A protein surface that mixes charged side chains with exposed hydrophobic ones poses a double problem: a binder has to cover the greasy parts while making up for the water it strips from the polar ones. That is the situation at this site on a Redoxin family protein from Bacillota. The structures and binding effects below are model predictions, and experiments might show something different.

Target sequence: MQATRFNSIIDIRSVIDMEITKKGVPTSLAGSLPVIGQKAPAFKLKNLEDVYVGTETLAGKVVLLSVFPDINTRICDLQTRHFFQVASELEDVTIVNISNNTKEEFASWCATNGIDSEMLRDEDHSFADAYGIWIPEFEVLARSIFVIDQAGVLVYSEIVPEMAQEPNYEAAIAAAKNI

Starting minibinder, 94 residues: SSPIERMEDLMFDQMVEYVANGGSISEEEFDETVDNLLELADKLSDDELELFLNTQKAYGKYYKRFLRKKGYADIGEGVEELFDDIVEILRRAR

A model of the two together, with the target as the first chain:
Amino acid sequence: MQATRFNSIIDIRSVIDMEITKKGVPTSLAGSLPVIGQKAPAFKLKNLEDVYVGTETLAGKVVLLSVFPDINTRICDLQTRHFFQVASELEDVTIVNISNNTKEEFASWCATNGIDSEMLRDEDHSFADAYGIWIPEFEVLARSIFVIDQAGVLVYSEIVPEMAQEPNYEAAIAAAKNI
Amino acid sequence: SSPIERMEDLMFDQMVEYVANGGSISEEEFDETVDNLLELADKLSDDELELFLNTQKAYGKYYKRFLRKKGYADIGEGVEELFDDIVEILRRAR
């Protein structure tokens, strides 16, 4: 460690080590988390065809919300592919993917990967605010999974605090199938 | 750990050292990290490498935003540039 920058370097490194460790990215969530057993917060987002999809259009369906920070990163890619690959086992479940990626970013990812999944764009972070999962420091949504039953009741939720950690796929799938 | 996970560790450690040094890294440390990344990248498919590179470009942006909000905007810009430079080197080597 260089003497001229010793105190400044140590102070910055200590802050960075505490806040950007691989085990945990600090989460400064912007709102109240949804409560299992209560009506899921309402939402209304545009898909890649600029059609609104949300609480009203999904009414009466079992819905699995696959939420992530950025479709172009490895864990988000794995999460999206996982649910696409198991979709045939979840025939009575509507699966939607949500992030604040742009239409162009989502469309490019879908074209590159040959995947045609429902992608909802939370560009104004209104969904993130309603679900309490906005991360102001990174300007992205926290990785999460929500399952909503046919009555609009939240029956499963997982908030993954670390960006590089996958969600519990088996628990989410089991919750969606058990309805 | 997998080659991709080791490469992610190398990128993170380089960011931490860059920030800890007040926004600098020696040419020797940079070259050593790039050499290690190139060796690990040889173990990846083209698709795996592209996914890694896209991930690091995104993380460079996120570290810039984080450091800016913590009062280190100039260092944050340097981190993004550092990540973009490494990504370009790895992409060209393929």

The binder meets the target mainly through helices 1 and 3. Each trial makes one change to the current lead, which at first is the starting design.

The first trial puts lysine in place of Leu51, a helix 3 residue that rests against target Arg74 and Asp77. Binding drops, per the model, and leucine stays. The variant has no reliable placement on the target. Lysine could in principle pair with Asp77, but it probably gives up nonpolar packing and brings a positive charge close to Arg74.

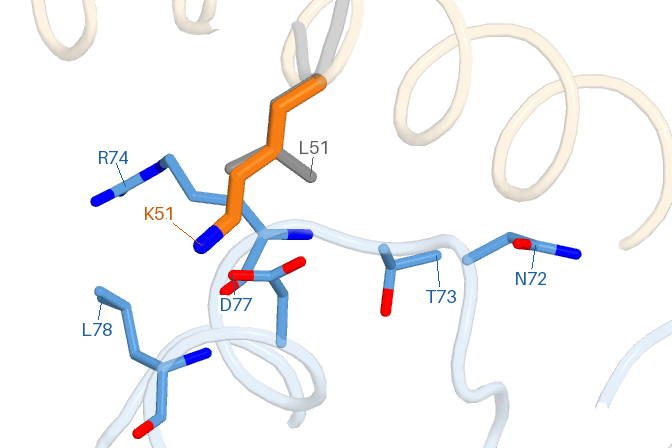
Lysine in place of Leu51, overlaid on the earlier pose near target Arg74 and Asp77, with the old side chain gray, the new one orange and target residues blue. Each close-up shows one of several predicted models, with close polar atoms joined by dashes; the description keeps to bonds found in a majority of the models.

Next is arginine in place of Phe66, further along helix 3, where the ring touches target Ile16, Glu137 and Phe138. This variant is predicted to bind far less avidly than the current lead. No trustworthy bound arrangement emerges. Presumably a charged group is a poor substitute for a ring between hydrophobic neighbours, even with a glutamate nearby.

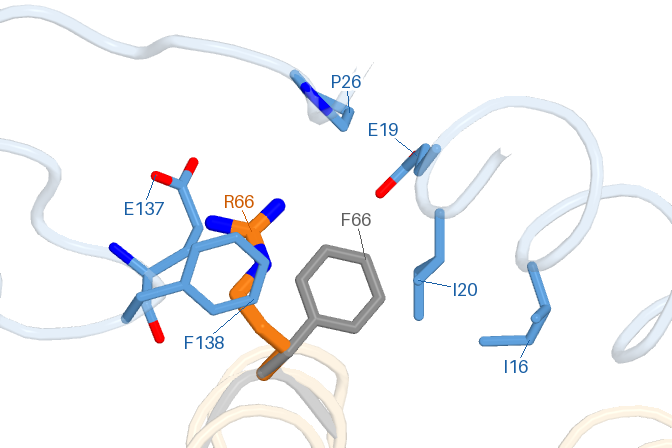
Arginine in place of Phe66, overlaid on the earlier pose near target Ile16, Glu137 and Phe138.

Phenylalanine in place of Leu51 returns to the contact with target Arg74 and Asp77. In the model, it seems to bind much less strongly than the current lead, and its docking is uncertain. Since both a charged and an aromatic replacement lose ground, this spot probably depends on leucine's shape as well as its hydrophobicity.

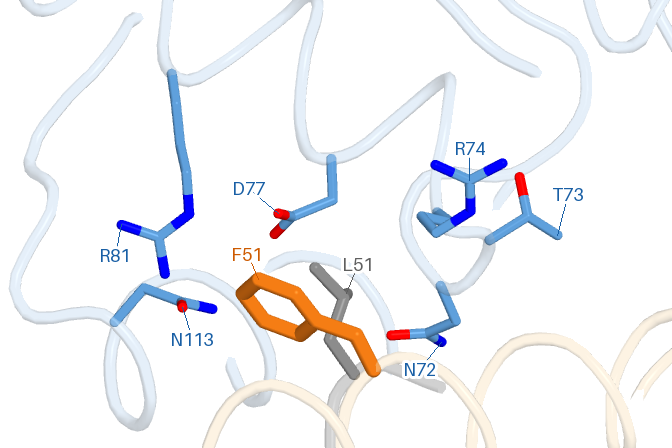
Phenylalanine in place of Leu51, with target Thr73, Arg74, Asp77 and Arg81.

On helix 1, histidine in place of Glu8 alters a residue that forms a salt bridge with target Arg74. The variant is expected to lose affinity. His8 makes no lasting contact with the target, likely because a shorter, mostly neutral side chain cannot replace a carboxylate as arginine's partner.

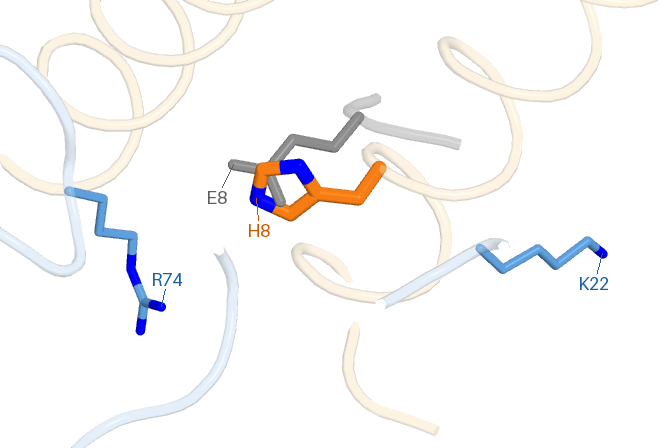
Histidine in place of Glu8, with target Lys22 and Arg74.

Isoleucine in place of Val19 adds one carbon where helix 1 leans on target Ile12. Modelled binding holds steady, so valine is retained. Ile19 reaches target Ile16 as well as Ile12, and binder Lys70 now lies against target Glu19. The added contacts bring no evident benefit.

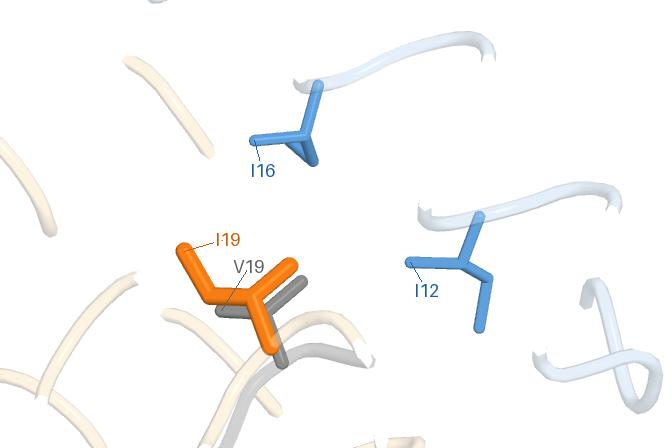
Isoleucine in place of Val19, with target Ile12 and Ile16.

Arginine in place of Glu8 reverses the charge on the partner of target Arg74. By prediction, this variant is likely to bind far less avidly than the current lead. It finds no dependable binding position, plausibly because an attraction has become a repulsion between two arginines.

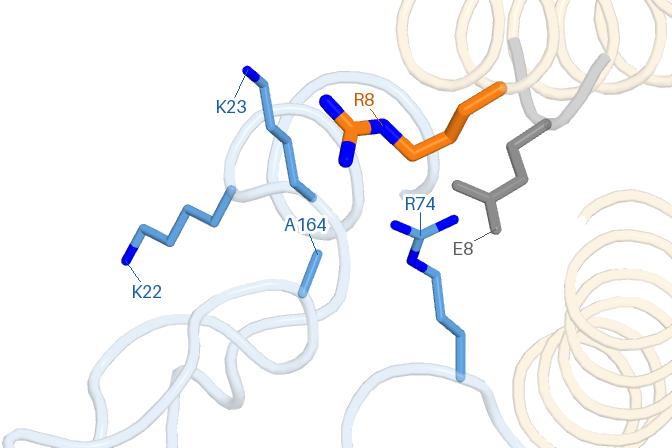
Arginine in place of Glu8, with target Lys22, Lys23 and Arg74.

Tryptophan in place of Glu8 puts a large ring at the same salt bridge to target Arg74. The computed result suggests much weaker binding, with no well-defined complex. Histidine, arginine and tryptophan all remove the negative charge, which is the simplest explanation for their shared loss. Bulk may add to the penalty here, and Glu8 stays.

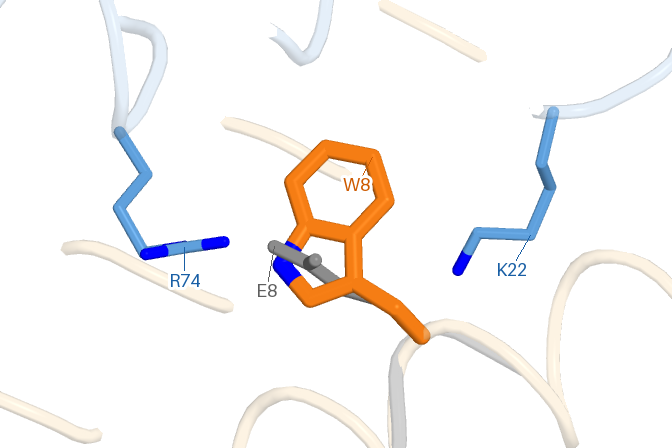
Tryptophan in place of Glu8, overlaid on the earlier pose near target Lys22 and Arg74.

Valine in place of Lys69 shortens a helix 3 side chain lying against target Pro136 and Glu137. The variant is predicted to keep the affinity of the current lead and is not adopted. Val69 touches only Glu137, so the lysine's charge and reach appear to add little in this arrangement.

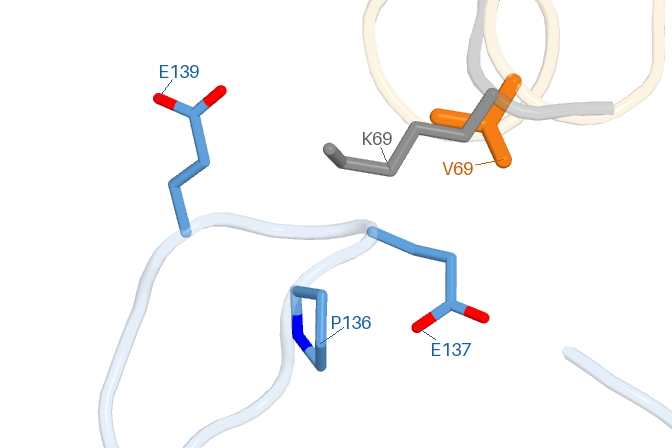
Valine in place of Lys69, with target Pro136, Glu137 and Glu139.

Arginine in place of Lys61 changes a helix 3 residue that only grazes target Asp70 and Glu105. Binding is about level, per the model, and lysine remains. Arg61 does form a salt bridge with target Asp70, but an ion pair at the edge of an interface may barely repay the cost of shedding water and fixing a flexible side chain.

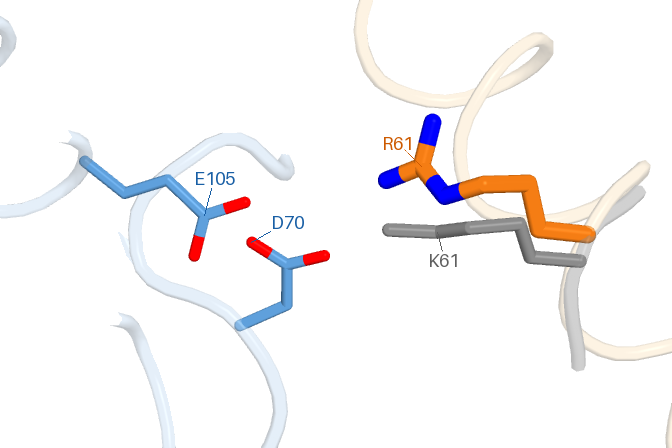
Arginine in place of Lys61, with target Asp70 and Glu105.

Glutamate in place of Tyr59, also on helix 3, replaces a ring in marginal contact with target Thr73, Met163 and Ala164. This variant is predicted to bind far more avidly, and it becomes the current lead.

Glu59 forms a salt bridge with target Lys22, and the binder shifts on the target. On helix 1, Asp9 now pairs with target Lys23, and Phe12 settles against target Lys23 and Val25. In exchange, binder Tyr62, Lys69 and Tyr72 let go of target Met163, Pro136 and Ile12, respectively. The new ion pair probably favors a better overall seating, so the gain may reflect much more than that one bridge.

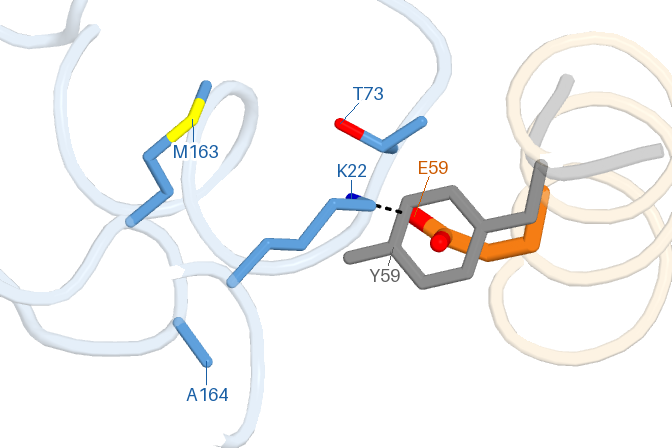
Glutamate in place of Tyr59, with target Lys22, Thr73, Met163 and Ala164.

With Glu59 carried forward, the next trial puts tyrosine in place of Glu5, a helix 1 residue that just brushes target Arg74. It seems from the model to bind less strongly than the current lead and is dropped. Tyr5 does lie against Arg74, so the contacts alone don't explain the loss. Perhaps a negative charge near that arginine is worth more than the packing.

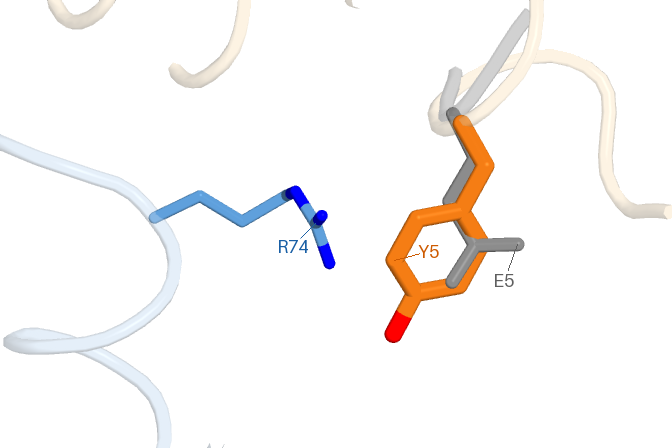
Tyrosine in place of Glu5, with target Arg74.

Leucine in place of Glu59 makes the partner of target Lys22 nonpolar. The variant is expected to lose a great deal of affinity. Leu59 has no stable target contact, binder Phe12 leaves target Val25, and binder Tyr63 leaves target Lys22 and Phe138. Helix 1 picks up contacts with target Ile12, Ile16 and Ile20, apparently without compensating. This supports the idea that the carboxylate is what matters at position 59, and glutamate stays.

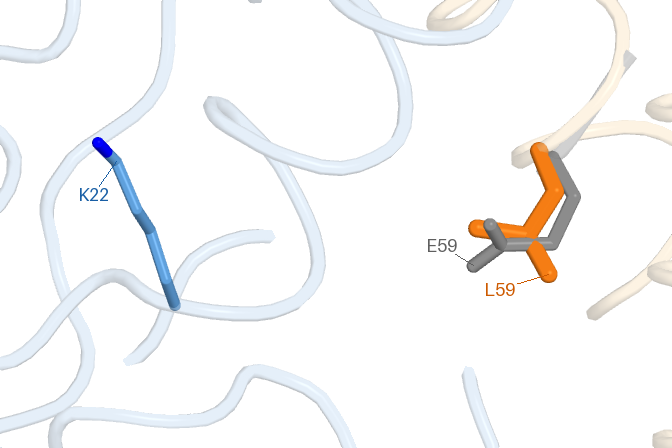
Leucine in place of Glu59, with target Lys22.

Asparagine in place of Thr55 changes a helix 3 residue that sits against target Thr73 and hydrogen bonds to the backbone of target Arg74. Modelled binding drops sharply, so threonine is kept. Asn55 preserves both interactions and also packs against Arg74, while binder Phe66 loses a backbone-to-backbone hydrogen bond with target Glu137. The local contacts don't account for so large a loss, though threonine's branched shape may help position the helix.

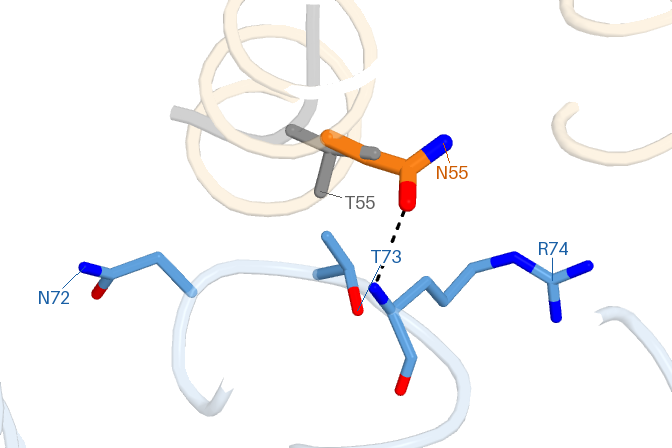
Asparagine in place of Thr55, with target Asn72, Thr73 and Arg74.

Valine in place of Ile4 trims a helix 1 side chain that touches target Arg74. The variant is predicted to bind about as well as the current lead, which stays as it is. Val4 still reaches Arg74, and binder Lys69 regains contact with target Pro136. Isoleucine's extra carbon looks dispensable.

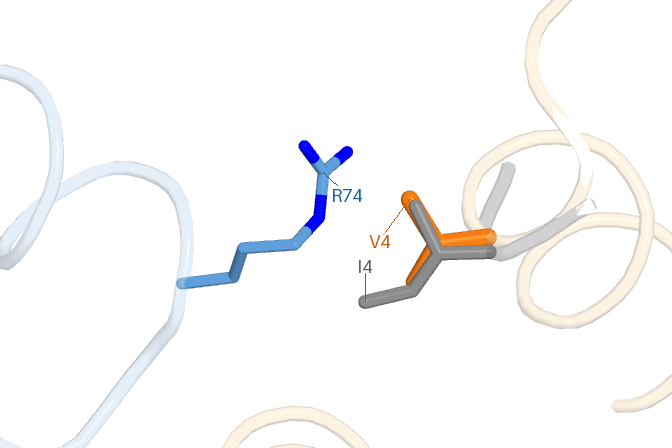
Valine in place of Ile4, with target Arg74.

Tyrosine in place of Lys69 revisits a residue that, in the current lead, lies against target Glu139 and forms a salt bridge with it. In the model, the variant seems to bind more strongly, and it takes over as the current lead. Tyr69 rests on target Pro136 and Glu137, while binder Tyr63 loses touch with target Lys22. Aromatic rings often stack well on proline, which may outweigh the lost ion pair. Valine did not reach that proline and gained nothing, although it was tried before the binder shifted.

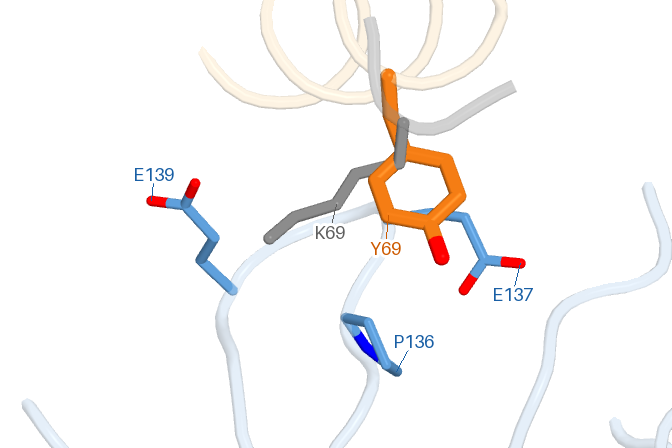
Tyrosine in place of Lys69, with target Pro136, Glu137 and Glu139.

Tryptophan in place of Tyr63 enlarges a helix 3 ring whose only target partner is now Phe138. The variant is expected to gain affinity, and the change joins Glu59 and Tyr69 in the current lead. Trp63 keeps that contact and adds target Phe6, Lys22, Lys23 and Val25. The broader indole probably fills the space between the hydrophobic residues and the lysines' carbon chains more fully.

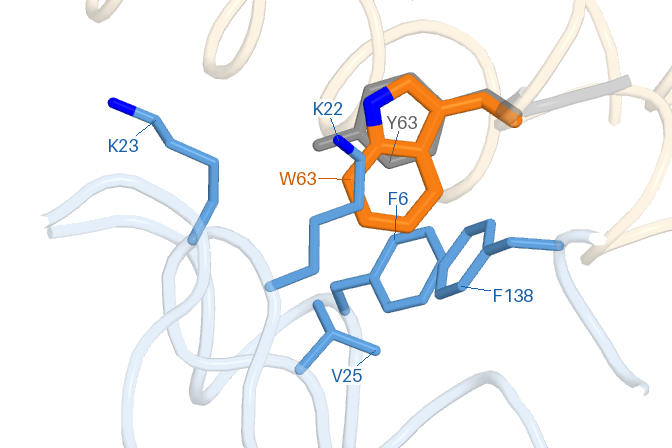
Tryptophan in place of Tyr63, with target Phe6, Lys22, Lys23, Val25 and Phe138.

Histidine in place of Lys70 alters a helix 3 residue that touches target Ile10, hydrogen bonds to the backbone of target Asp11 and pairs with target Glu137. Binding holds steady, per the model, and lysine stays. His70 contacts target Ile12 and Glu137, hydrogen bonding to the latter. Binder Tyr72 takes up a bond to the Asp11 backbone, and binder Trp63 loses target Lys23. These trades appear roughly to cancel.

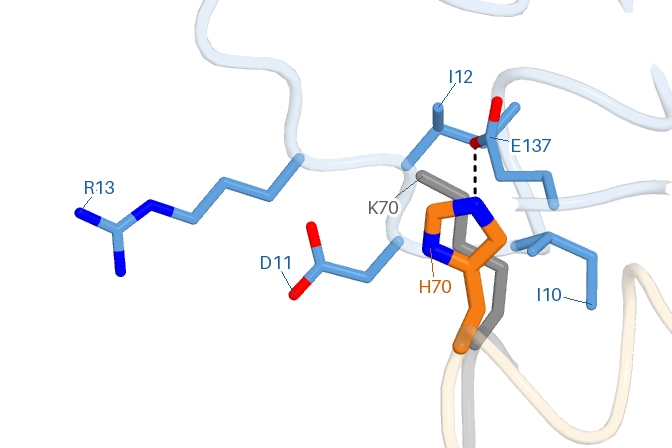
Histidine in place of Lys70, with target Ile10, Asp11, Ile12 and Glu137.

The best design overall carries Glu59, Trp63 and Tyr69, and is predicted to bind far more strongly than the start, with a confidently modelled interface.

Final sequence: SSPIERMEDLMFDQMVEYVANGGSISEEEFDETVDNLLELADKLSDDELELFLNTQKAEGKYWKRFLRYKGYADIGEGVEELFDDIVEILRRAR

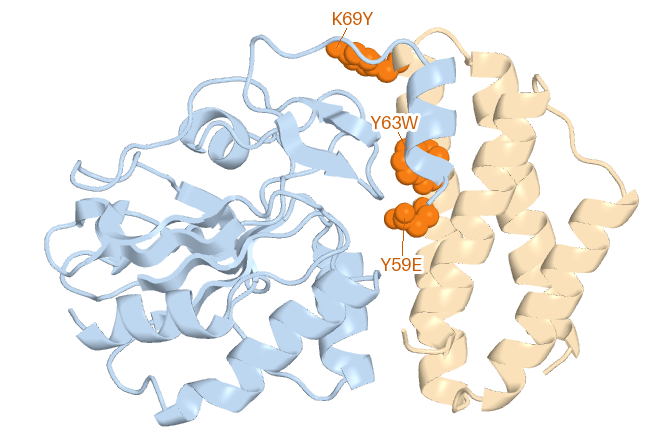
The whole final complex, with the target pale blue, the binder pale orange and the side chains that differ from the start as orange spheres.

For this target, the predictions favor acidic side chains facing its basic ones: binder Glu8 with target Arg74, and binder Glu59 with target Lys22. Binder Asp9 and Glu17 also pair with target Lys23 and Arg5, though neither was varied. Beside target Thr73, Arg74 and Asp77, shape seems important, with leucine preferred at binder position 51 and threonine at 55.

They also favor a run of aromatic rings on helix 3. Trp63 and Phe66 cover target Phe6, Val25 and Phe138, and Tyr69 lies on target Pro136. Binder positions 4, 19, 61 and 70 tolerate the modest changes tried, without a predicted gain.

The things to avoid, by these predictions, are removing the negative charge at binder position 5, 8 or 59, putting a positive charge at 51 or 66, and reshaping 51 or 55, even with a side chain of similar polarity.